The target is a GST N-terminal domain-containing protein from Alphaproteobacteria, shown here with a sequence that may be just one domain of it: MTDDAAPLTLIGSPGCGSAIVEMALALLGLPHVLEDLPYREPGPGRDRLLALNPTGKVPVLVIPGAAPDGRDLVMTETAAILLHLADLAGARGAELVPAAGDPLRPVFLRWLVFLVAEIYPAVTVPEHADDAGLAGEPLAGFRAGMQVRRDGLWRMFEAAADPAGPWFLGSRFSAIDLYLVVMSAWTGGRARFAGVTPHLGAIAGRARALPRVAAVLARHGDIQDPLQDGETA

The site is a mostly helical stretch from Arg206 to Asp225, together with the nearby loop residues Pro166 and Trp167. Facing it with its first and third helices is an 86-residue minibinder, which starts as: DDDDDDEDEALDLMEELFELITDTAHDPSEEEYEEVMELFDEVEELYEKLKDDNDKELKVAYKNLAELYEGYVEKYEDNDDDDDRR

The two are predicted to dock like this:
Amino acid sequence: MTDDAAPLTLIGSPGCGSAIVEMALALLGLPHVLEDLPYREPGPGRDRLLALNPTGKVPVLVIPGAAPDGRDLVMTETAAILLHLADLAGARGAELVPAAGDPLRPVFLRWLVFLVAEIYPAVTVPEHADDAGLAGEPLAGFRAGMQVRRDGLWRMFEAAADPAGPWFLGSRFSAIDLYLVVMSAWTGGRARFAGVTPHLGAIAGRARALPRVAAVLARHGDIQDPLQDGETA
Amino acid sequence: DDDDDDEDEALDLMEELFELITDTAHDPSEEEYEEVMELFDEVEELYEKLKDDNDKELKVAYKNLAELYEGYVEKYEDNDDDDDRR
């Protein structure tokens, strides 16, 4: 069998949600090429990103020849990518995503979707609220209110975590724990996150010590605050 | 290049240590605690051999694992002191 098929390409940016996919690729042992694009700044990199994903967001995963028409599949949405990577990894996929028929799979999917649909926007929408024309005191007020809402959502998420750990699903490590590695660093930093949700903070800290996760973190500035210019996300 | 094989070997050994720490952290026996310490010594030895040539990935992996290990040791030693009081 030839092993010269073109590799997966992960398009991302340091410190962004694309790091979640990068950690998954490393843990599953899936060969890949990394391409960092400056996704906020106008220019050829931004133009290339928008051509691949009109929302202008990372991650983007390019899978050679995998589209239904035989062209390259251009896949977006972190959670969708993670589910597909587990499928590509065969039996190893169960290391990140409970397999079909596993009693933990509906629990995993339910809480992954809560994380993606409820918590993730509560982080990112306030970060970009000036796109909606908010400025000054109204922007500050919106961000303060969304911080309260976000903390409440994180406490709900913590209440759903297995109280014994070591991971969100108990003894079963999953992609949810990779989300915690990245998101725990956002919106005020890890110390603040652990203050709001000590158990989730402990899970995130433990996952950061997983050697191949830690190796990925080396290129991401240990998942820096998502606002590079000092603005609260 | 044979340096990539050395890094993979180091990461594999670190994963063994990581798994032992996480599997036993709840209530480690003295025997399990000693096994963790021995494995950490092996990890440290291999890392020290590689660190002058290593990239930043191996350094971050070792640093984060060592922090986890330090917490494990502190927890075990605190429980041992409490047992002495009883």

Every structure and outcome here is computed, and none has been measured. Each mutant is compared with the parent sequence, meaning the best design up to that point. Substitutions are always in the binder, and residues numbered above 86 always belong to the target.

## Glutamine at 15

What does Glu15→Gln do? The binder's Glu15, in helix 1, forms a salt bridge with the target's Arg212.

The modelled interaction gets much weaker. Gln15 lies against Pro211 and Arg212 and hydrogen-bonds to the Arg212 backbone, but the salt bridge is gone. In helix 3, Asn64 loses its hydrogen bond to the Arg208 backbone and Leu68 loses touch with Ala209. Glutamine keeps the shape of glutamate, so the charge probably matters in this parent.

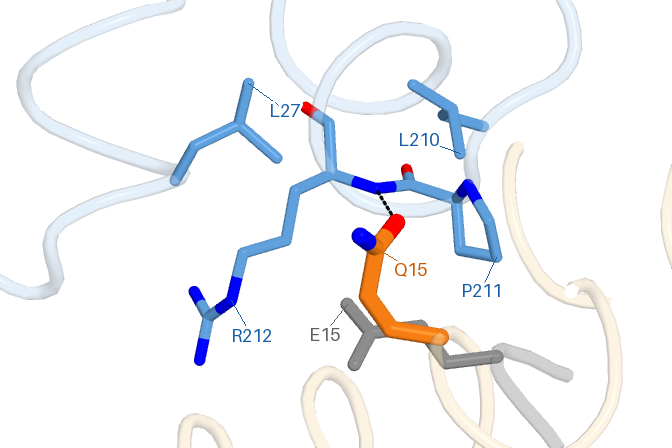
Glu15→Gln near the target's Leu210, Pro211 and Arg212, with the old side chain in gray, the new one in orange and target residues in blue. The close-ups each come from a single predicted structure, whose polar contacts are dashed; only those that persist from model to model count as bonds in the text.

## Isoleucine at 15

How does Glu15→Ile fare? It puts a branched hydrocarbon in place of the acid that pairs with Arg212.

The result is a far weaker modelled interaction. Ile15 touches only Pro211, which apparently does not make up for the lost salt bridge.

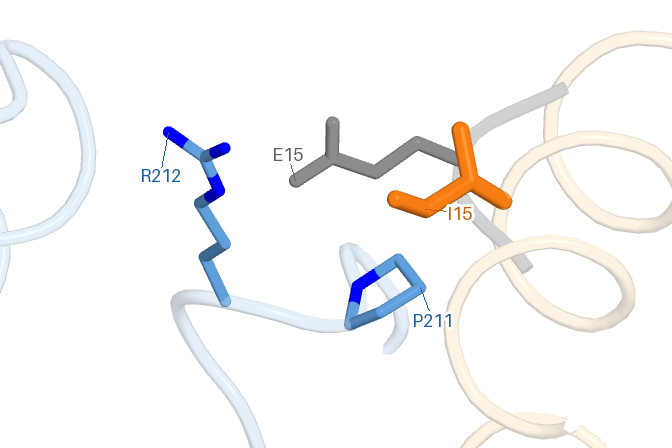
Glu15→Ile beside the target's Pro211 and Arg212.

## Arginine at 15

What if Glu15→Arg reverses the charge on this partner of Arg212?

Again the modelled interaction weakens sharply, and the binder has no reliable placement on the target. Repulsion between Arg15 and Arg212 is a likely cause. Glu15 stays in the parent sequence.

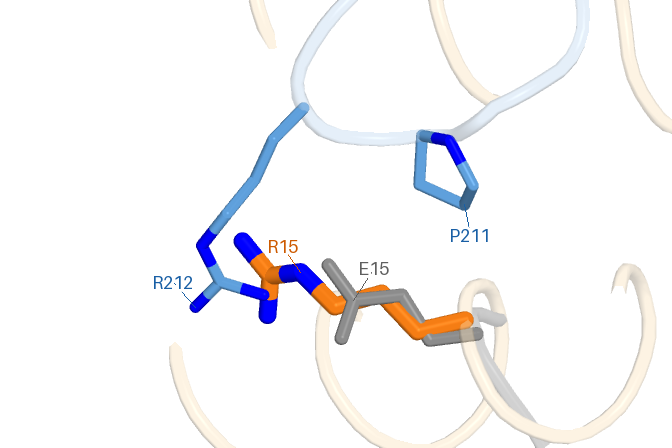
Glu15→Arg overlaid on the parent's pose, with the target's Pro211 and Arg212.

## Threonine at 64

What comes of Asn64→Thr in helix 3? Asn64 hydrogen-bonds to the backbone of Arg208 and rests against Ala209 and Ala214.

The modelled interaction gets stronger, and this mutant becomes the parent sequence. Thr64 keeps both alanine contacts but gives up the hydrogen bond. Elsewhere, Thr22 slips away from Arg206, Val60 from Ala214 and Leu68 from Ala209. With only losses on view, the contacts do not explain the gain.

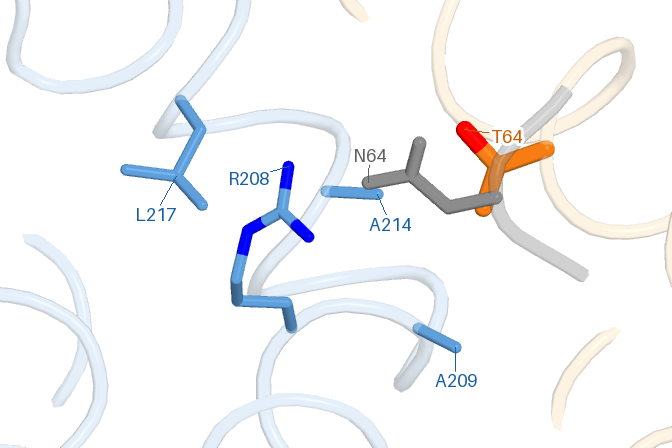
Asn64→Thr among the target's Arg208, Ala209, Ala214 and Leu217.

## Positions 11, 25, 54 and 71

What happens when Leu11→Ile, Ala25→Phe, Asn54→Gly and Gly71→Ser arrive together? Leu11, in helix 1, lies against Pro211 and Arg212. Ala25 in helix 1, Asn54 in a loop and Gly71 in helix 3 have no consistent contact with the target.

Together they make the modelled interaction much weaker, and the prediction cannot settle on a bound arrangement. The bulk of Phe25 might disturb the binder's fold or its approach, but no single substitution can be blamed.

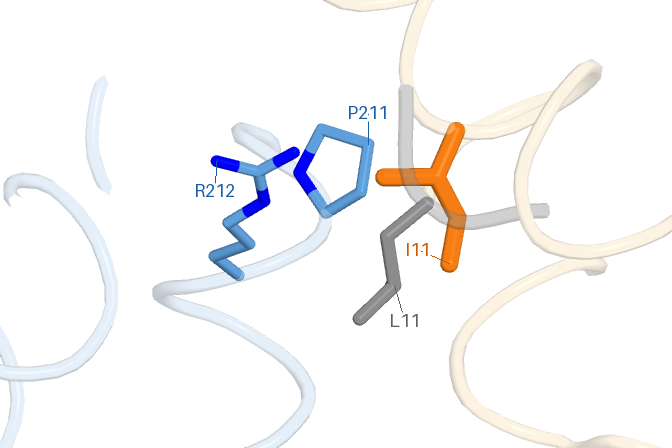
Leu11→Ile next to the target's Pro211 and Arg212.

## Valine at 22

What is the effect of Thr22→Val, which trades a hydroxyl for a methyl group? In the current parent, this helix 1 threonine makes no lasting contact with the target.

The substitution strengthens the modelled interaction and is carried forward. Val22 settles against Pro166 and Arg206. Glu15 also gains a contact with Leu210 and a hydrogen bond to the Arg212 backbone, while Val60 returns to Ala214. A compact nonpolar side chain probably suits the proline ring and the arginine's hydrocarbon stem, helping to seat the whole helix.

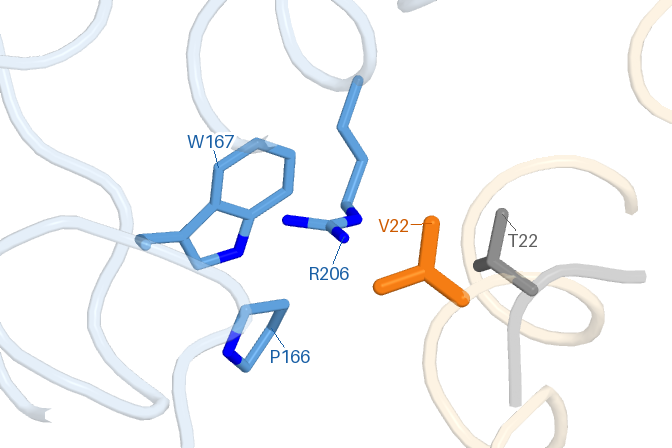
Thr22→Val with the target's Pro166, Trp167 and Arg206.

## Isoleucine at 39

Does Leu39→Ile make a difference? Leu39 sits in helix 2, clear of the target.

The modelled interaction is essentially unchanged, so the parent keeps its leucine. Ile39 does not reach the target either, and the binder seems to accommodate either isomer.

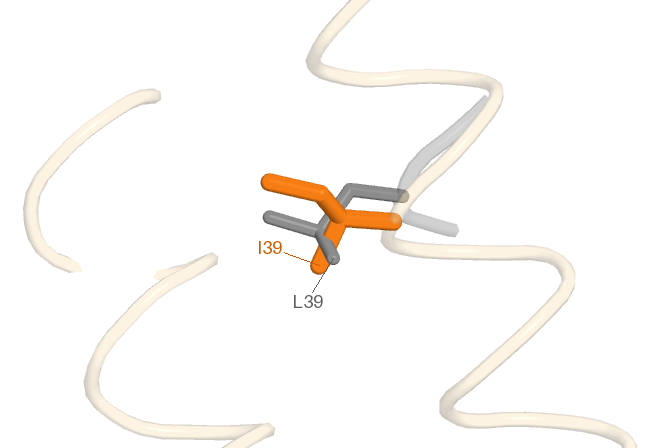
Leu39→Ile, with no target residue close enough to be drawn.

## Positions 11, 61, 68 and 85

How does the binder take Leu11→Glu, Ala61→Leu, Leu68→Phe and Arg85→Lys? Leu11 contacts Pro211 and Arg212. In helix 3, Ala61 also meets Pro211 and Leu68 just grazes Ala209, while Arg85 lies in the tail, off the interface.

A much weaker modelled interaction follows, with no dependable docking position. Glu11 puts a charge on a nonpolar contact, and Leu61 adds bulk where an alanine already reaches the target. Either could spoil the fit around Pro211, though this mutant cannot separate them from the other substitutions.

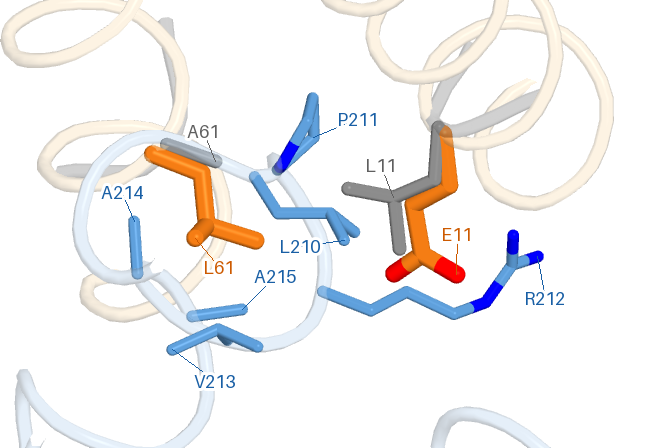
Ala61→Leu and Leu11→Glu overlaid on the parent's pose, along the target's Leu210 to Ala215.

## Glycine at 54

What does Asn54→Gly do by itself? This loop asparagine has no regular partner on the target.

The modelled interaction holds about level, and Asn54 is retained. Gly54 stays off the interface too. Its tolerance here suggests that it was not the main trouble in the earlier combination that included it.

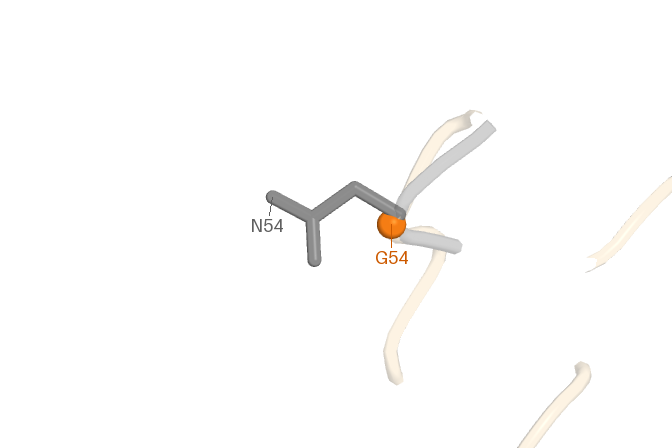
Asn54→Gly, with no target residue within drawing range.

## Threonine at 11

What about Leu11→Thr? The leucine covers Pro211 and part of Arg212.

With threonine, the modelled interaction becomes far weaker and the binder's position is uncertain. Threonine is shorter and more polar, so it probably offers too little hydrophobic surface to cover this patch.

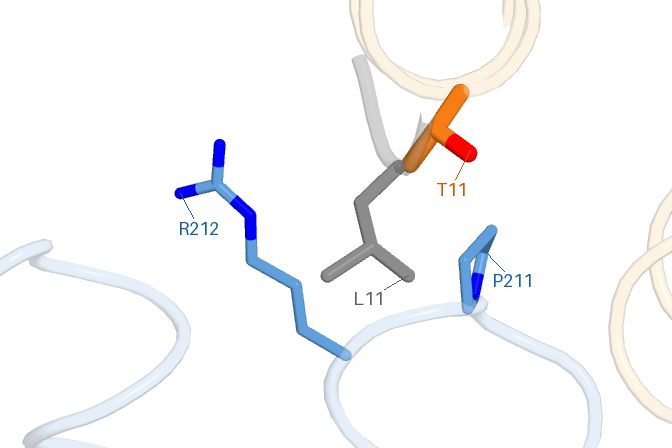
Leu11→Thr facing the target's Pro211 and Arg212.

## Positions 11, 15, 18 and 64

What do Leu11→Ile, Glu15→Met, Phe18→His and Thr64→Asn do as a set? Leu11 touches Pro211 and Arg212. Glu15 lies along Leu210, Pro211 and Arg212, holding the last by a salt bridge and a backbone hydrogen bond. Phe18 nestles among Trp167, Arg206, Ala209, Leu210 and Pro211, and Thr64 meets Ala209 and Ala214.

The modelled interaction gets stronger, and all four substitutions enter the parent sequence. Ile11 keeps the leucine's contacts. Met15 lies against Leu210 and Pro211 but lets go of Arg212, as does Asp8. His18 still touches Trp167, Ala209, Leu210 and Pro211, and now hydrogen-bonds to the Arg206 backbone.

In helix 3, the restored Asn64 keeps the alanine contacts, rests against Arg208, and hydrogen-bonds to both the Arg208 backbone and Gln224. Val60 reaches Gln224, Leu68 reaches Arg206, and Lys63 forms a salt bridge with Asp225.

These new links may outweigh the lost salt bridges, and flexible methionine may fit where branched isoleucine did not. No one substitution can take the credit, but the value of Glu15 and Thr64 evidently depends on the surrounding sequence.

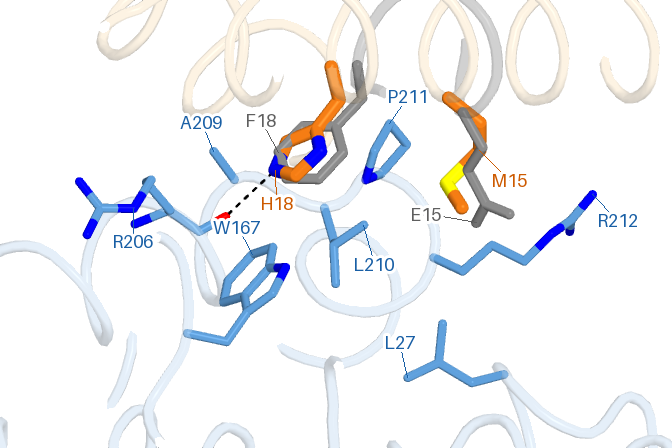
Phe18→His and Glu15→Met with the target's Trp167, Arg206 and Ala209 to Arg212.

## Positions 57, 63, 64 and 68

Where do Glu57→Asn, Lys63→Asn, Asn64→Ala and Leu68→Ala, all in helix 3, leave the design? Glu57 touches Ala215, and Lys63 pairs with Asp225. Asn64 hydrogen-bonds to Arg208 and Gln224 beside Ala209 and Ala214, while Leu68 contacts Arg206 and Ala209.

They leave the modelled interaction much weaker, without a trustworthy bound structure. Every side chain gets shorter, and Ala64 cannot make the asparagine's hydrogen bonds. The combined loss probably strips helix 3 of much of its grip.

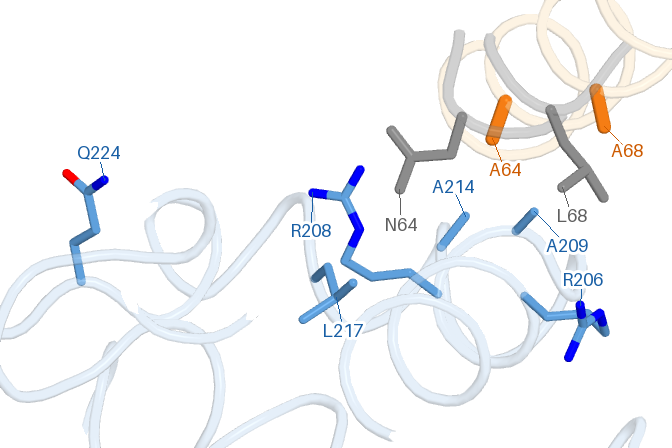
Asn64→Ala and Leu68→Ala near the target's Arg206, Arg208, Ala209, Ala214 and Gln224.

## Methionine at 63

What does Lys63→Met change? It keeps a long side chain but removes the charge that pairs with Asp225.

There is little change in the modelled interaction, and the parent stands. Met63 finds no stable contact with the target, so the salt bridge seems to contribute little. Exposed ion pairs often do, because water competes for both charges.

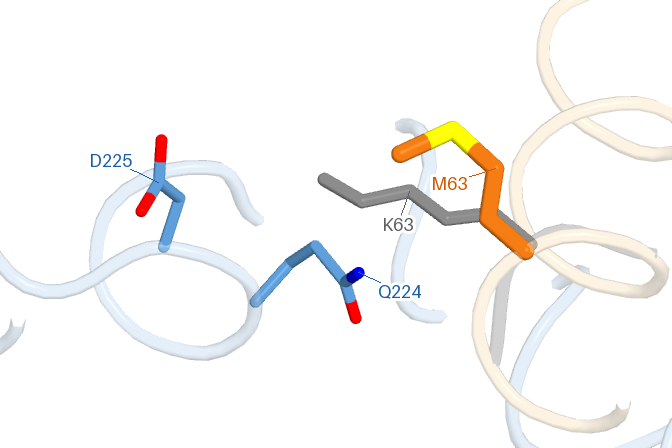
Lys63→Met beside the target's Gln224 and Asp225.

## Glutamate at 18

How does His18→Glu play out? The histidine sits among Trp167, Ala209, Leu210 and Pro211 and hydrogen-bonds to the Arg206 backbone.

The modelled interaction gets far weaker, and no convincing complex emerges. This largely nonpolar pocket has accepted the flat rings of phenylalanine and histidine. Glutamate has no ring, and burying its charge is likely to be costly even with Arg206 nearby.

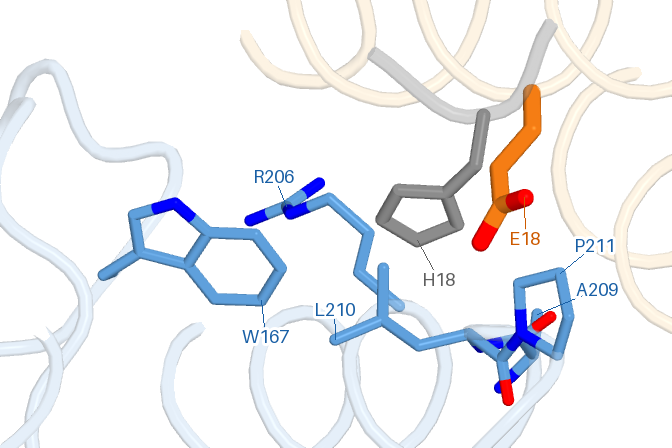
His18→Glu amid the target's Trp167, Arg206, Ala209, Leu210 and Pro211.

## Positions 11, 14, 22 and 60

What results from Ile11→Asp, Met14→Leu, Val22→Trp and Val60→Ser? In helix 1, Ile11 touches Pro211 and Arg212, Met14 touches Pro211, and Val22 now meets Pro166, Trp167 and Arg206. Val60, in helix 3, rests against Ala214, Ala218 and Gln224.

This mutant has a much weaker modelled interaction and cannot be placed with any certainty. Asp11 and Ser60 remove hydrophobic surface, while Trp22 may be too large for the valine's niche. Their separate effects, and that of Leu14, remain unknown.

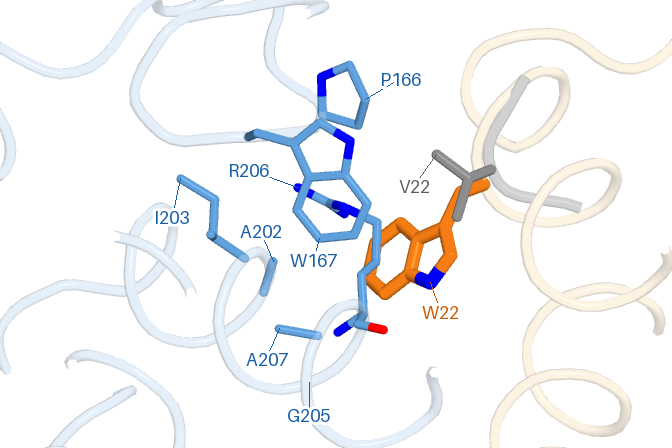
Val22→Trp overlaid on the parent's pose, near the target's Pro166, Trp167, Ile203 and Arg206.

## Glutamine at 63

Does Lys63→Gln matter? Here a neutral, polar amide replaces the partner of Asp225.

The modelled interaction stays about the same, and Lys63 remains. Like methionine, glutamine makes no persistent contact with the target, which again suggests that this salt bridge is dispensable.

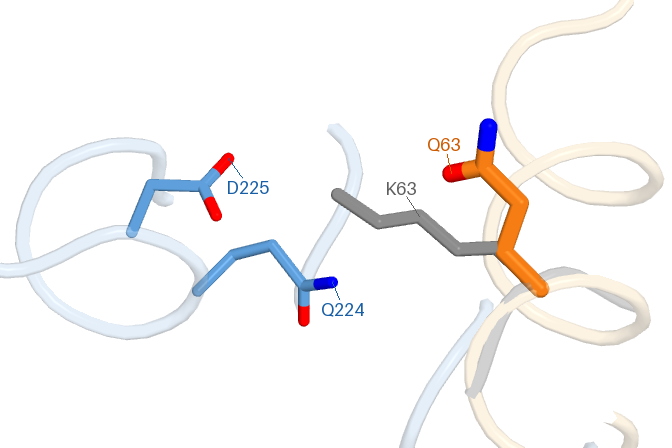
Lys63→Gln with the target's Gln224 and Asp225.

## Phenylalanine at 65

What follows from Leu65→Phe? This helix 3 leucine only brushes Ala209.

The modelled interaction becomes much weaker, and the substitution is dropped. Phe65 makes the same glancing contact, so the interface offers no explanation. The larger ring may disturb the packing of the binder's own helices.

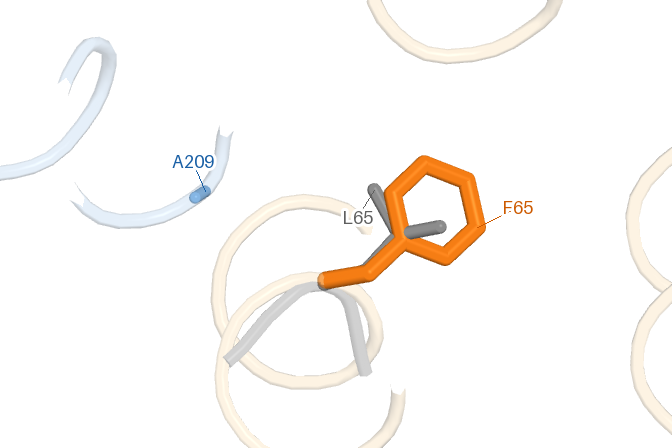
Leu65→Phe near the target's Ala209.

## What this target wants from a binder

The best design overall carries Leu11→Ile, Glu15→Met, Phe18→His and Thr22→Val, with position 64 back at its original asparagine. Its modelled interaction is far stronger than the starting design's, and its interface is predicted with confidence. Its sequence is: DDDDDDEDEAIDLMMELHELIVDTAHDPSEEEYEEVMELFDEVEELYEKLKDDNDKELKVAYKNLAELYEGYVEKYEDNDDDDDRR

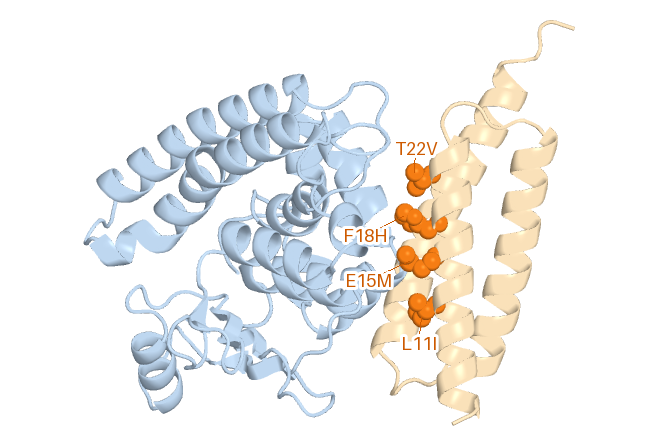
The final complex, with the target in pale blue, the binder in pale orange and the side chains that differ from the start as orange spheres.

The predictions favor a close nonpolar fit around the target's Pro211, supplied by leucine or isoleucine at binder position 11, Met14 and a small Ala61, with Asp12 pairing with Arg212. They favor a ring at 18 in the pocket beside Trp167, and a compact valine at 22 against Pro166. Position 15 depends on context: glutamate beats glutamine, isoleucine and arginine in the starting design, while methionine serves in the final combination.

On helix 3, the favored design lays Val60 and Leu68 against the alanine-rich surface and uses Asn64 to hydrogen-bond to the Arg208 backbone and Gln224, although threonine does better at 64 in the starting design. Positions 39, 54 and 63 tolerate the substitutions tried.

The predictions argue against a short polar residue at 11, a positive charge at 15, an acid at 18 and a bulky ring at 65. On the less specific evidence of combined substitutions, they also disfavor enlarging 22 or 61 and trimming several helix 3 contacts at once.